Shaping a nanobody against the proteic killer suppression protein

The nanobody covers a largely helical patch on the proteic killer suppression protein from Actinomycetes, where acidic and basic side chains lie among leucines, alanines and a tryptophan. All structures and binding outcomes here are computed, and none has been checked by experiment.

Target sequence: MIRSFSSKDTERIWHEQYVKRVDRMVQRATLRKLELIHAAKDVEDLRVPPVNRLERLVGDRRGRHSTRVNAQSRLCFVWREGGADNVELVDYH

Starting nanobody: QLQLVESGGGLVQAGGSMRLSCAASRNILAFEVGWHRQAPGKQRELVAKILATHTDYADSVKGRFTISRDNTKNTVYLQMNSLKVEDTAVYYCAAYVARKGKEYWGQGTQVTVSS

Predicted structure:
Amino acid sequence: MIRSFSSKDTERIWHEQYVKRVDRMVQRATLRKLELIHAAKDVEDLRVPPVNRLERLVGDRRGRHSTRVNAQSRLCFVWREGGADNVELVDYH
Amino acid sequence: QLQLVESGGGLVQAGGSMRLSCAASRNILAFEVGWHRQAPGKQRELVAKILATHTDYADSVKGRFTISRDNTKNTVYLQMNSLKVEDTAVYYCAAYVARKGKEYWGQGTQVTVSS
């Protein structure tokens, strides 16, 4: 389950509030991925299907994972004890 | 809105096999999807459920029934083997999404197992 966000835009997307600077298709894809993160019982649930591209960020002191939203965007989060903390949409241009 | 449509039901002899399908109107990857059944004069009961790769089964169907999903088709299946007359019921597909706490149900499909 999602316990916290580290981005106001990500939290607004979670609450289905419009975020002007994020493309509408990206907002929809982000919300669907957030729902998946929230439903997951453990982080390995996010490896299926493989298109999720679940990764543990190497060298990150926070021990973050990321999962793909599209070719240019990912959701990053810390996973511990059945939940996700500091969830954030990150754009990789 | 999510719409669910069950198919694959019908008449089968005891000891036979049948596969039910639950087609969803959109991506259901984040949903817990379950099969329920209601025999005449009985309460509706959970048969099997799937969330991601986690599956759970009623004791009465363990080893005989397998729930699975195909995310490319937005479809959940119930493979029913070694069918018994006691498996005769209307089978319903249900989906639950935790974010909204909302349940969605199909109209059901009849499964009749003859001896």
């Amino acid at each position: 389950m999602i316990r916290s966000f580290s981005s106001k835009d990500t939290e607004r997307i979670w609450h289905e509030q419009y975020v002007k600077r994020v493309d509408r298709m990206v907002q929809r894809a982000t919300l669907r991925k957030l729902e998946l993160i929230h439903a997951a019982k453990d982080v390995e649930d996010l490896r299926v299907p493989p298109v999720n591209r679940l990764e543990r960020l190497v060298g990150d002191r926070r021990g973050r994972h990321s999962t793909r939203v599209n070719a240019q965007s990912r959701l990053c989060f810390v996973w511990r004890e059945g939940g996700a903390d500091n969830v954030e949409l990150v754009d990789y241009h | 809105q999510l719409q669910l449509v069950e198919s694959g039901g019908g008449l089968v002899q005891a000891g036979g096999s049948m596969r039910l399908s639950c087609a969803a109107s959109r991506n259901i990857l984040a949903f817990e999807v379950g099969w329920h059944r209601q025999a005449p004069g009985k309460q509706r009961e959970l048969v099997a459920k799937i969330l991601a790769t986690h599956t759970d089964y009623a004791d009465s169907v363990k080893g005989r029934f397998t729930i699975s999903r195909d995310n490319t088709k937005n479809t959940v299946y119930l493979q029913m083997n070694s069918l018994k007359v006691e498996d005769t019921a209307v089978y319903y597909c249900a989906a639950y999404v935790a974010r909204k706490g909302k349940e969605y149900w199909g109209q059901g499909t009849q499964v009749t197992v003859s001896s």

Residues are numbered sequentially along each chain, without an antibody numbering scheme. Each trial makes one or more swaps in the binder and is compared with the reference, the best design so far.

Problem: Where does a variant with His54Ser and Arg99Phe stand against the reference?

Solution: Behind it in predicted binding. His54 in CDR2 rests against target Lys41 and hydrogen-bonds to Asp45. Arg99 in CDR3 forms salt bridges with target Glu16 and Glu35, lies against Trp14 and Leu31, and hydrogen-bonds to the Trp14 backbone. The variant has no reliable modelled pose, and neither swap can be blamed alone.

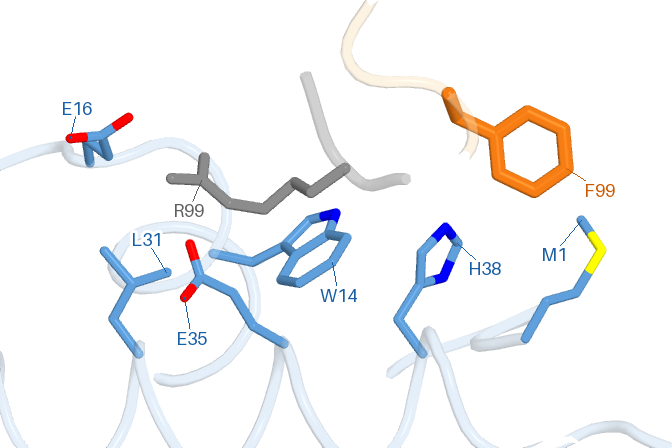
Arg99Phe is laid onto the earlier pose near target Trp14, Glu16 and Glu35, with the old side chain gray, the new one orange and target residues blue. Dashes in these pictures mark polar contacts in a single prediction; some don't hold up in repeat predictions, and the text doesn't count them.

Problem: How would you describe the impact of Leu29Ile on binding?

Solution: Negative, by prediction. Leu29 in CDR1 sits against target Leu36 and Pro49. Isoleucine is similarly hydrophobic but branches nearer the backbone, which may spoil the fit, though the variant's placement is too uncertain to tell.

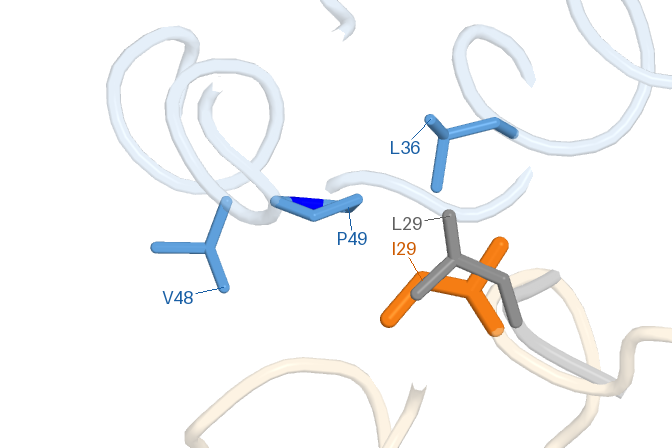
Leu29Ile is shown with target Leu36, Val48 and Pro49.

Problem: With Arg26Trp and Ala30His, is the result a stronger or weaker binder?

Solution: Weaker, as modelled. In CDR1, Arg26 lies near the like charge of target Arg32, while Ala30 nestles against target Glu35 and Leu36. Tryptophan removes that repulsion, but either new ring could crowd the interface. Without a dependable pose, the cause stays open.

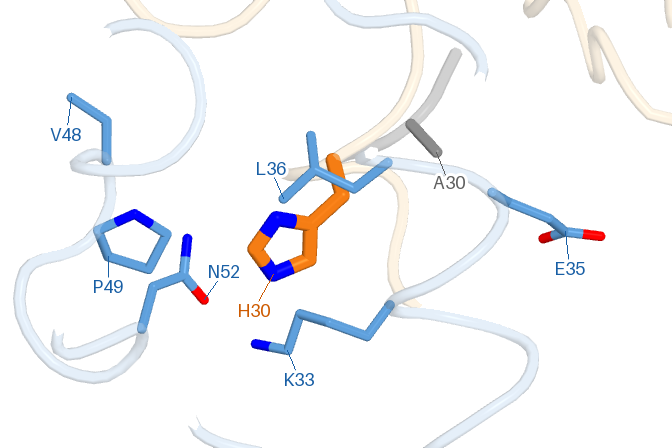
Ala30His is shown with target Glu35, Leu36 and Pro49.

Problem: If the binder carries Arg99Asn, does its binding get stronger?

Solution: No, it is predicted to weaken. The variant cannot be placed with confidence, but a short, neutral asparagine is unlikely to replace arginine's pairing with target Glu16 and Glu35.

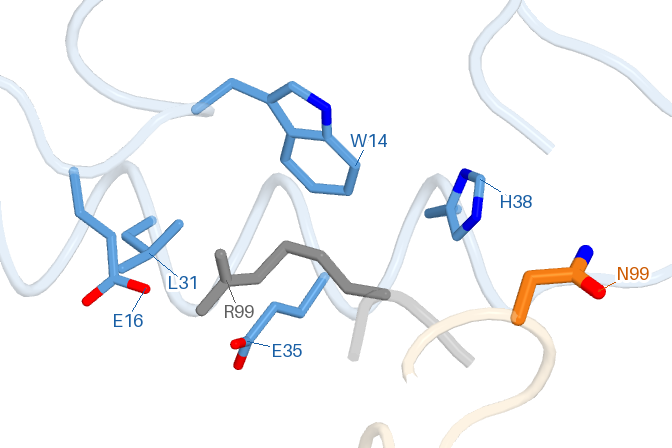
Arg99Asn is laid onto the earlier pose near target Trp14, Glu16 and Glu35.

Problem: Is Arg99Tyr worth keeping for binding purposes?

Solution: No, computed binding declines, and no clear pose emerges. Tyrosine offers bulk and a hydroxyl group, but lacks the positive charge that probably suits the target's glutamates.

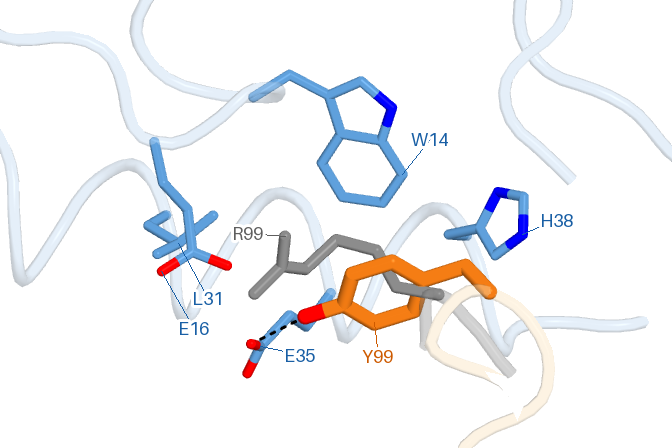
Arg99Tyr is shown with target Trp14, Glu16, Leu31 and Glu35.

Problem: Up, down or flat: binding after Asn27Asp?

Solution: Up, by prediction. Asn27 in CDR1 has no lasting contact with the target, whereas aspartate just grazes target Arg32. Opposite charges attract even without close packing, which may explain the gain. Asp27 joins the reference.

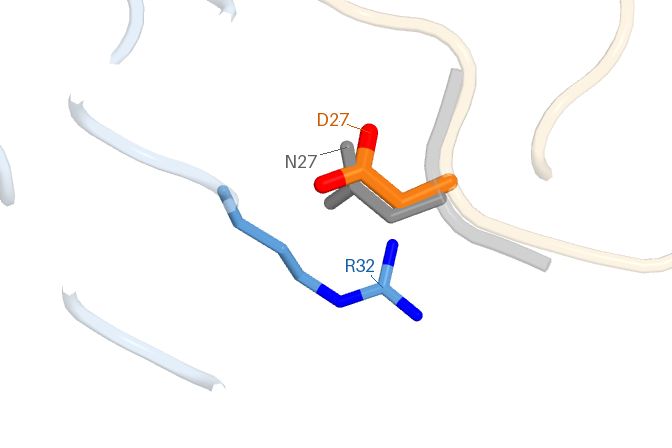
Asn27Asp is shown with target Arg32.

Problem: Where does Arg99Tyr stand against the reference that now carries Asp27?

Solution: Far behind in predicted binding. Arginine's salt bridges to target Glu16 and Glu35 are given up, and the pose is again uncertain. The binder's new aspartate apparently cannot compensate.

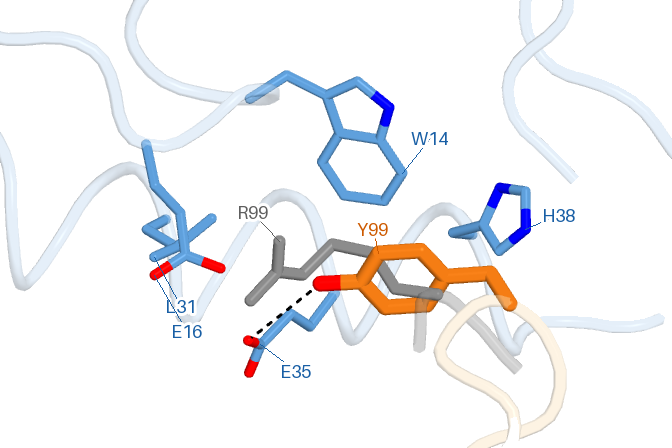
Arg99Tyr is shown among target Trp14, Glu16, Glu35 and His38.

Problem: What is the impact of Phe31Lys together with Ala52Phe?

Solution: Strongly positive, as computed. Ala52 in CDR2 touches only target Asp45, while phenylalanine also covers Leu36, Ala39 and Ala40, plausibly burying more hydrophobic surface. Position 31 in CDR1 makes no steady contact before or after. Elsewhere, binder Leu29 gains packing against target Leu36, and binder Arg26 loses a salt bridge that it makes to target Glu35 in the reference. The contacts point to Phe52, although this trial cannot separate the swaps. Both are carried forward.

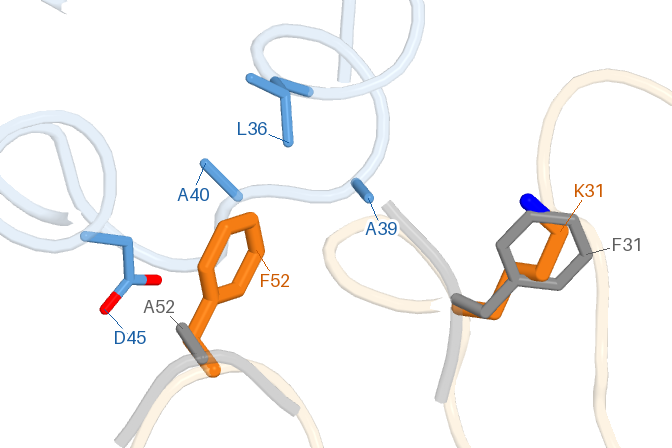
Ala52Phe and Phe31Lys are shown with target Leu36, Ala39, Ala40 and Asp45.

Problem: Does Arg99Glu make a stronger or weaker binder?

Solution: Weaker, by prediction. Glutamate still touches target Trp14 and Glu35, but the salt bridges and backbone hydrogen bond disappear. Its negative charge now sits beside that of target Glu35, where repulsion is likely.

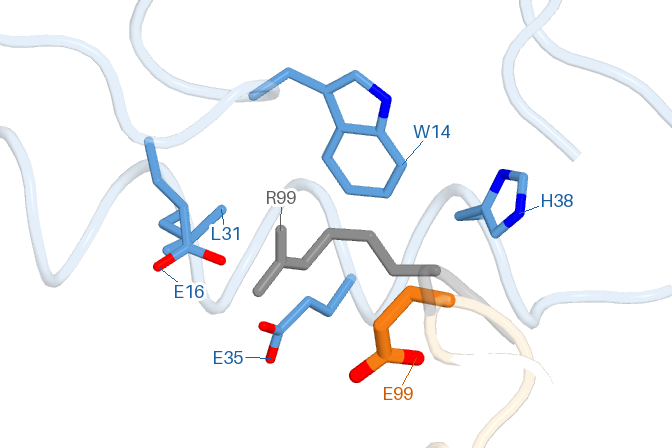
Arg99Glu is shown with target Trp14, Glu16 and Glu35.

Problem: If the binder carries His54Asn and Lys100Arg, does binding strengthen?

Solution: No, it is expected to weaken instead. Asn54 keeps the hydrogen bond to target Asp45 but loses histidine's packing against Lys41 and Asp45. In CDR3, Arg100 turns a glancing contact with target Glu16 into a salt bridge, and binder Glu32 gains one with target Lys41. Losing the ring's packing may outweigh these additions, but neither swap is tested alone.

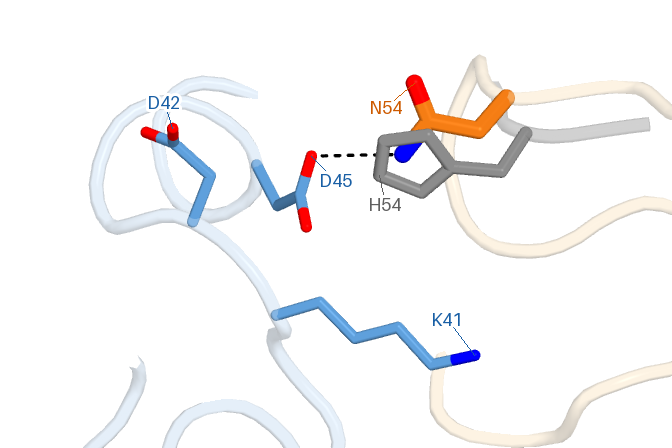
His54Asn is shown with target Lys41, Asp42 and Asp45.

Problem: Is Val97Leu worth adopting?

Solution: Yes, modelled binding improves. Val97 in CDR3 makes no steady contact, while the longer leucine reaches target Glu35, probably filling a gap. Binder Lys100 also gains a salt bridge with target Glu16. Leu97 enters the reference.

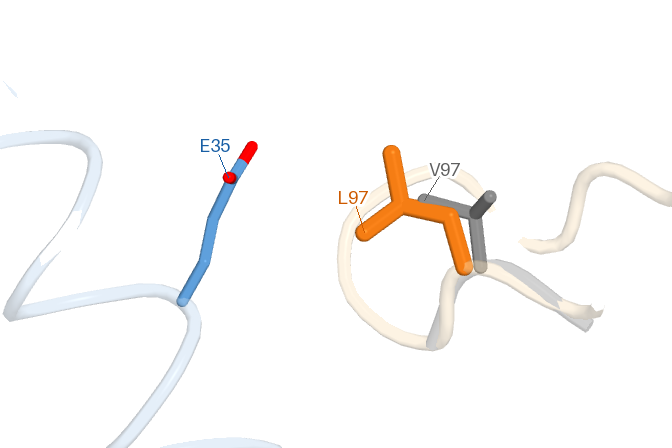
Val97Leu is shown with target Glu35.

Problem: Up, down or flat: binding after Leu29Val and Arg99Met?

Solution: Sharply down, as computed. Val29 keeps contact with target Leu36 but no longer reaches Pro49. Met99 lies against target Trp14 and Glu35 without arginine's salt bridges or hydrogen bond, and binder Leu97 loses its contact with target Glu35. Either swap may contribute.

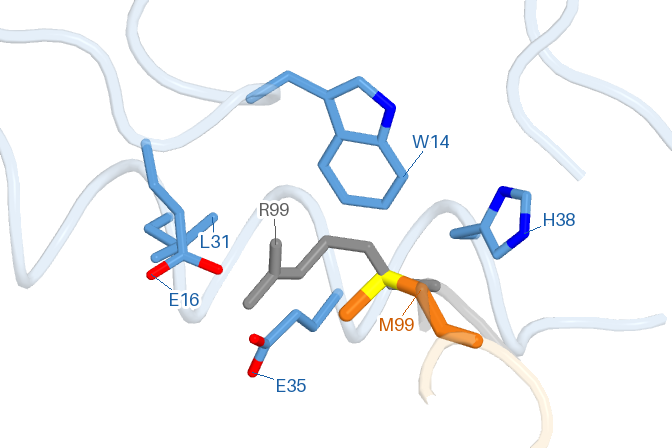
Arg99Met is shown with target Trp14, Glu16, Leu31 and Glu35.

Problem: Where does the Lys31Phe variant stand against the reference?

Solution: Ahead of it in predicted binding. Neither side chain steadily touches the target, so the effect may be indirect, perhaps through the shape of CDR1. Binder Arg26 regains its salt bridge with target Glu35 and settles against target Arg32 despite their like charges. The restored Phe31 is kept, and the result suggests that Ala52Phe drives the earlier paired gain.

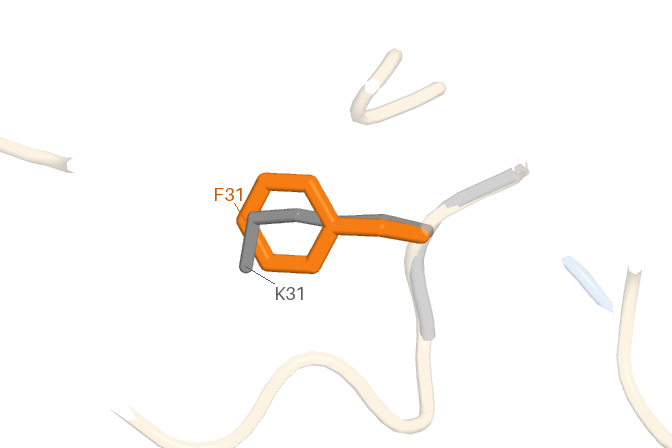
Lys31Phe is shown with no target residue close enough to be drawn.

Problem: How would you describe the impact of Arg99Phe on its own?

Solution: Strongly negative, by prediction. The ring leans on target Trp14 and His38, but the links to Glu16, Glu35 and the Trp14 backbone are gone. Aromatic packing seems a poor substitute for that polar network.

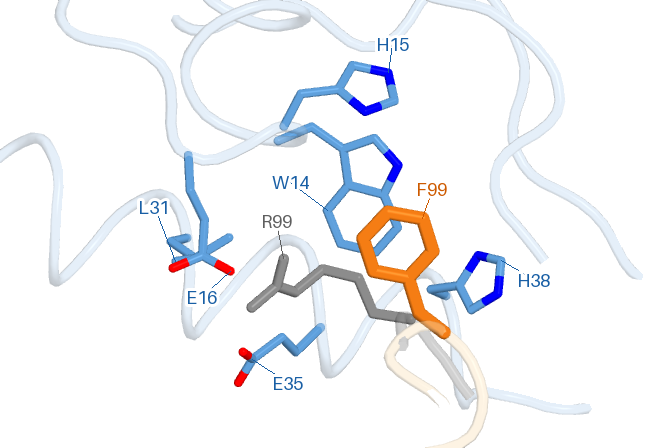
Arg99Phe is shown with target Trp14, Glu16, Glu35 and His38.

Problem: With Arg26Gly and Lys100Gly, is the binder stronger or weaker?

Solution: Neither; predicted binding is comparable. The glycines give up Arg26's contacts with target Arg32 and Glu35 and Lys100's salt bridge with target Glu16. These may contribute little, or relief from repulsion near target Arg32 may offset their loss. The reference is unchanged.

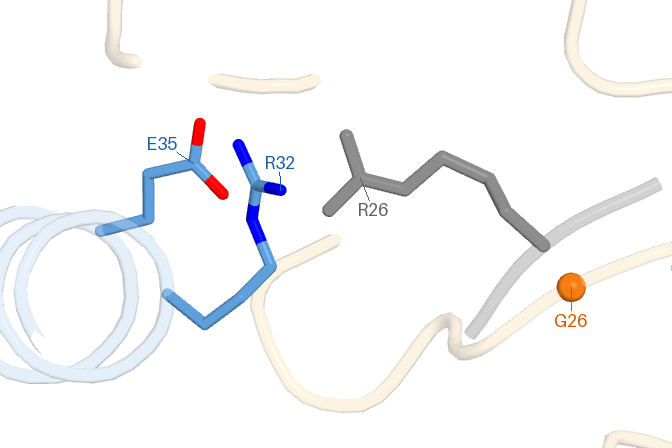
Arg26Gly is shown with target Arg32 and Glu35.

Problem: If the binder carries Lys100Met, does its binding get stronger?

Solution: No, it is predicted to stay about the same. The salt bridge with target Glu16 gives way to a faint touch, suggesting that this charge pair adds little. The reference keeps Lys100.

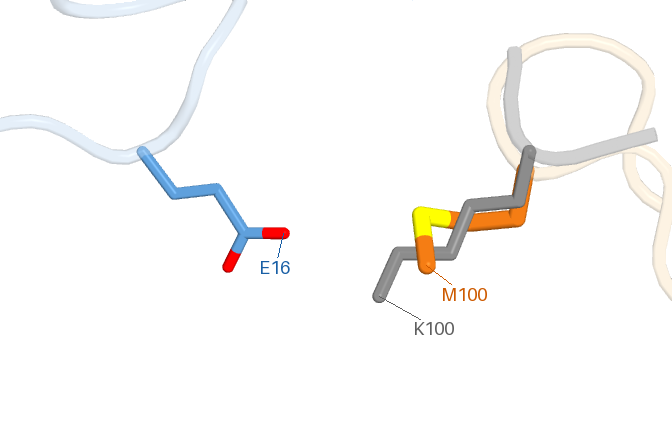
Lys100Met is shown with target Glu16.

The best design overall carries Asn27Asp, Ala52Phe and Val97Leu. It is predicted to bind far better than the start, with a confidently modelled interface in which binder Asp27 forms a salt bridge with target Arg32.

Final nanobody: QLQLVESGGGLVQAGGSMRLSCAASRDILAFEVGWHRQAPGKQRELVAKILFTHTDYADSVKGRFTISRDNTKNTVYLQMNSLKVEDTAVYYCAAYLARKGKEYWGQGTQVTVSS

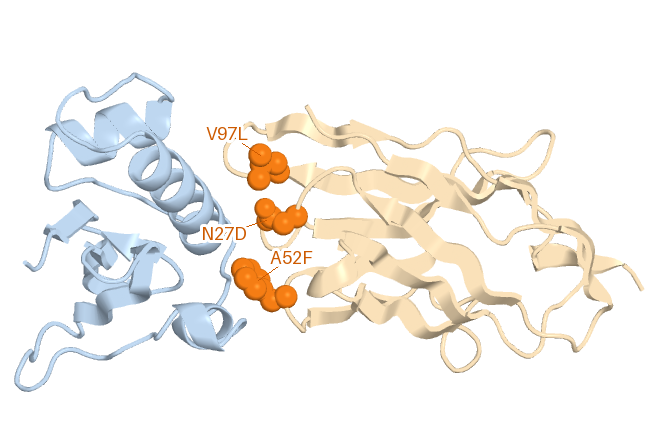
The whole final complex is shown with the target pale blue, the binder pale orange and the side chains that differ from the start as orange spheres.

The predictions favor a binder anchored by arginine at position 99, long and positively charged enough to join target Glu16, Glu35 and the Trp14 backbone. They also favor phenylalanine at 52 over the target's Leu36, Ala39 and Ala40, aspartate at 27 facing target Arg32, and leucine at 97 reaching target Glu35. The binder's Leu29 and Phe31 are best retained, as are Ala30 and His54 on the weaker evidence of paired swaps, while positions 26 and 100 appear tolerant. The changes to avoid are neutral or acidic side chains at 99, branching near the backbone at 29, and lysine at 31.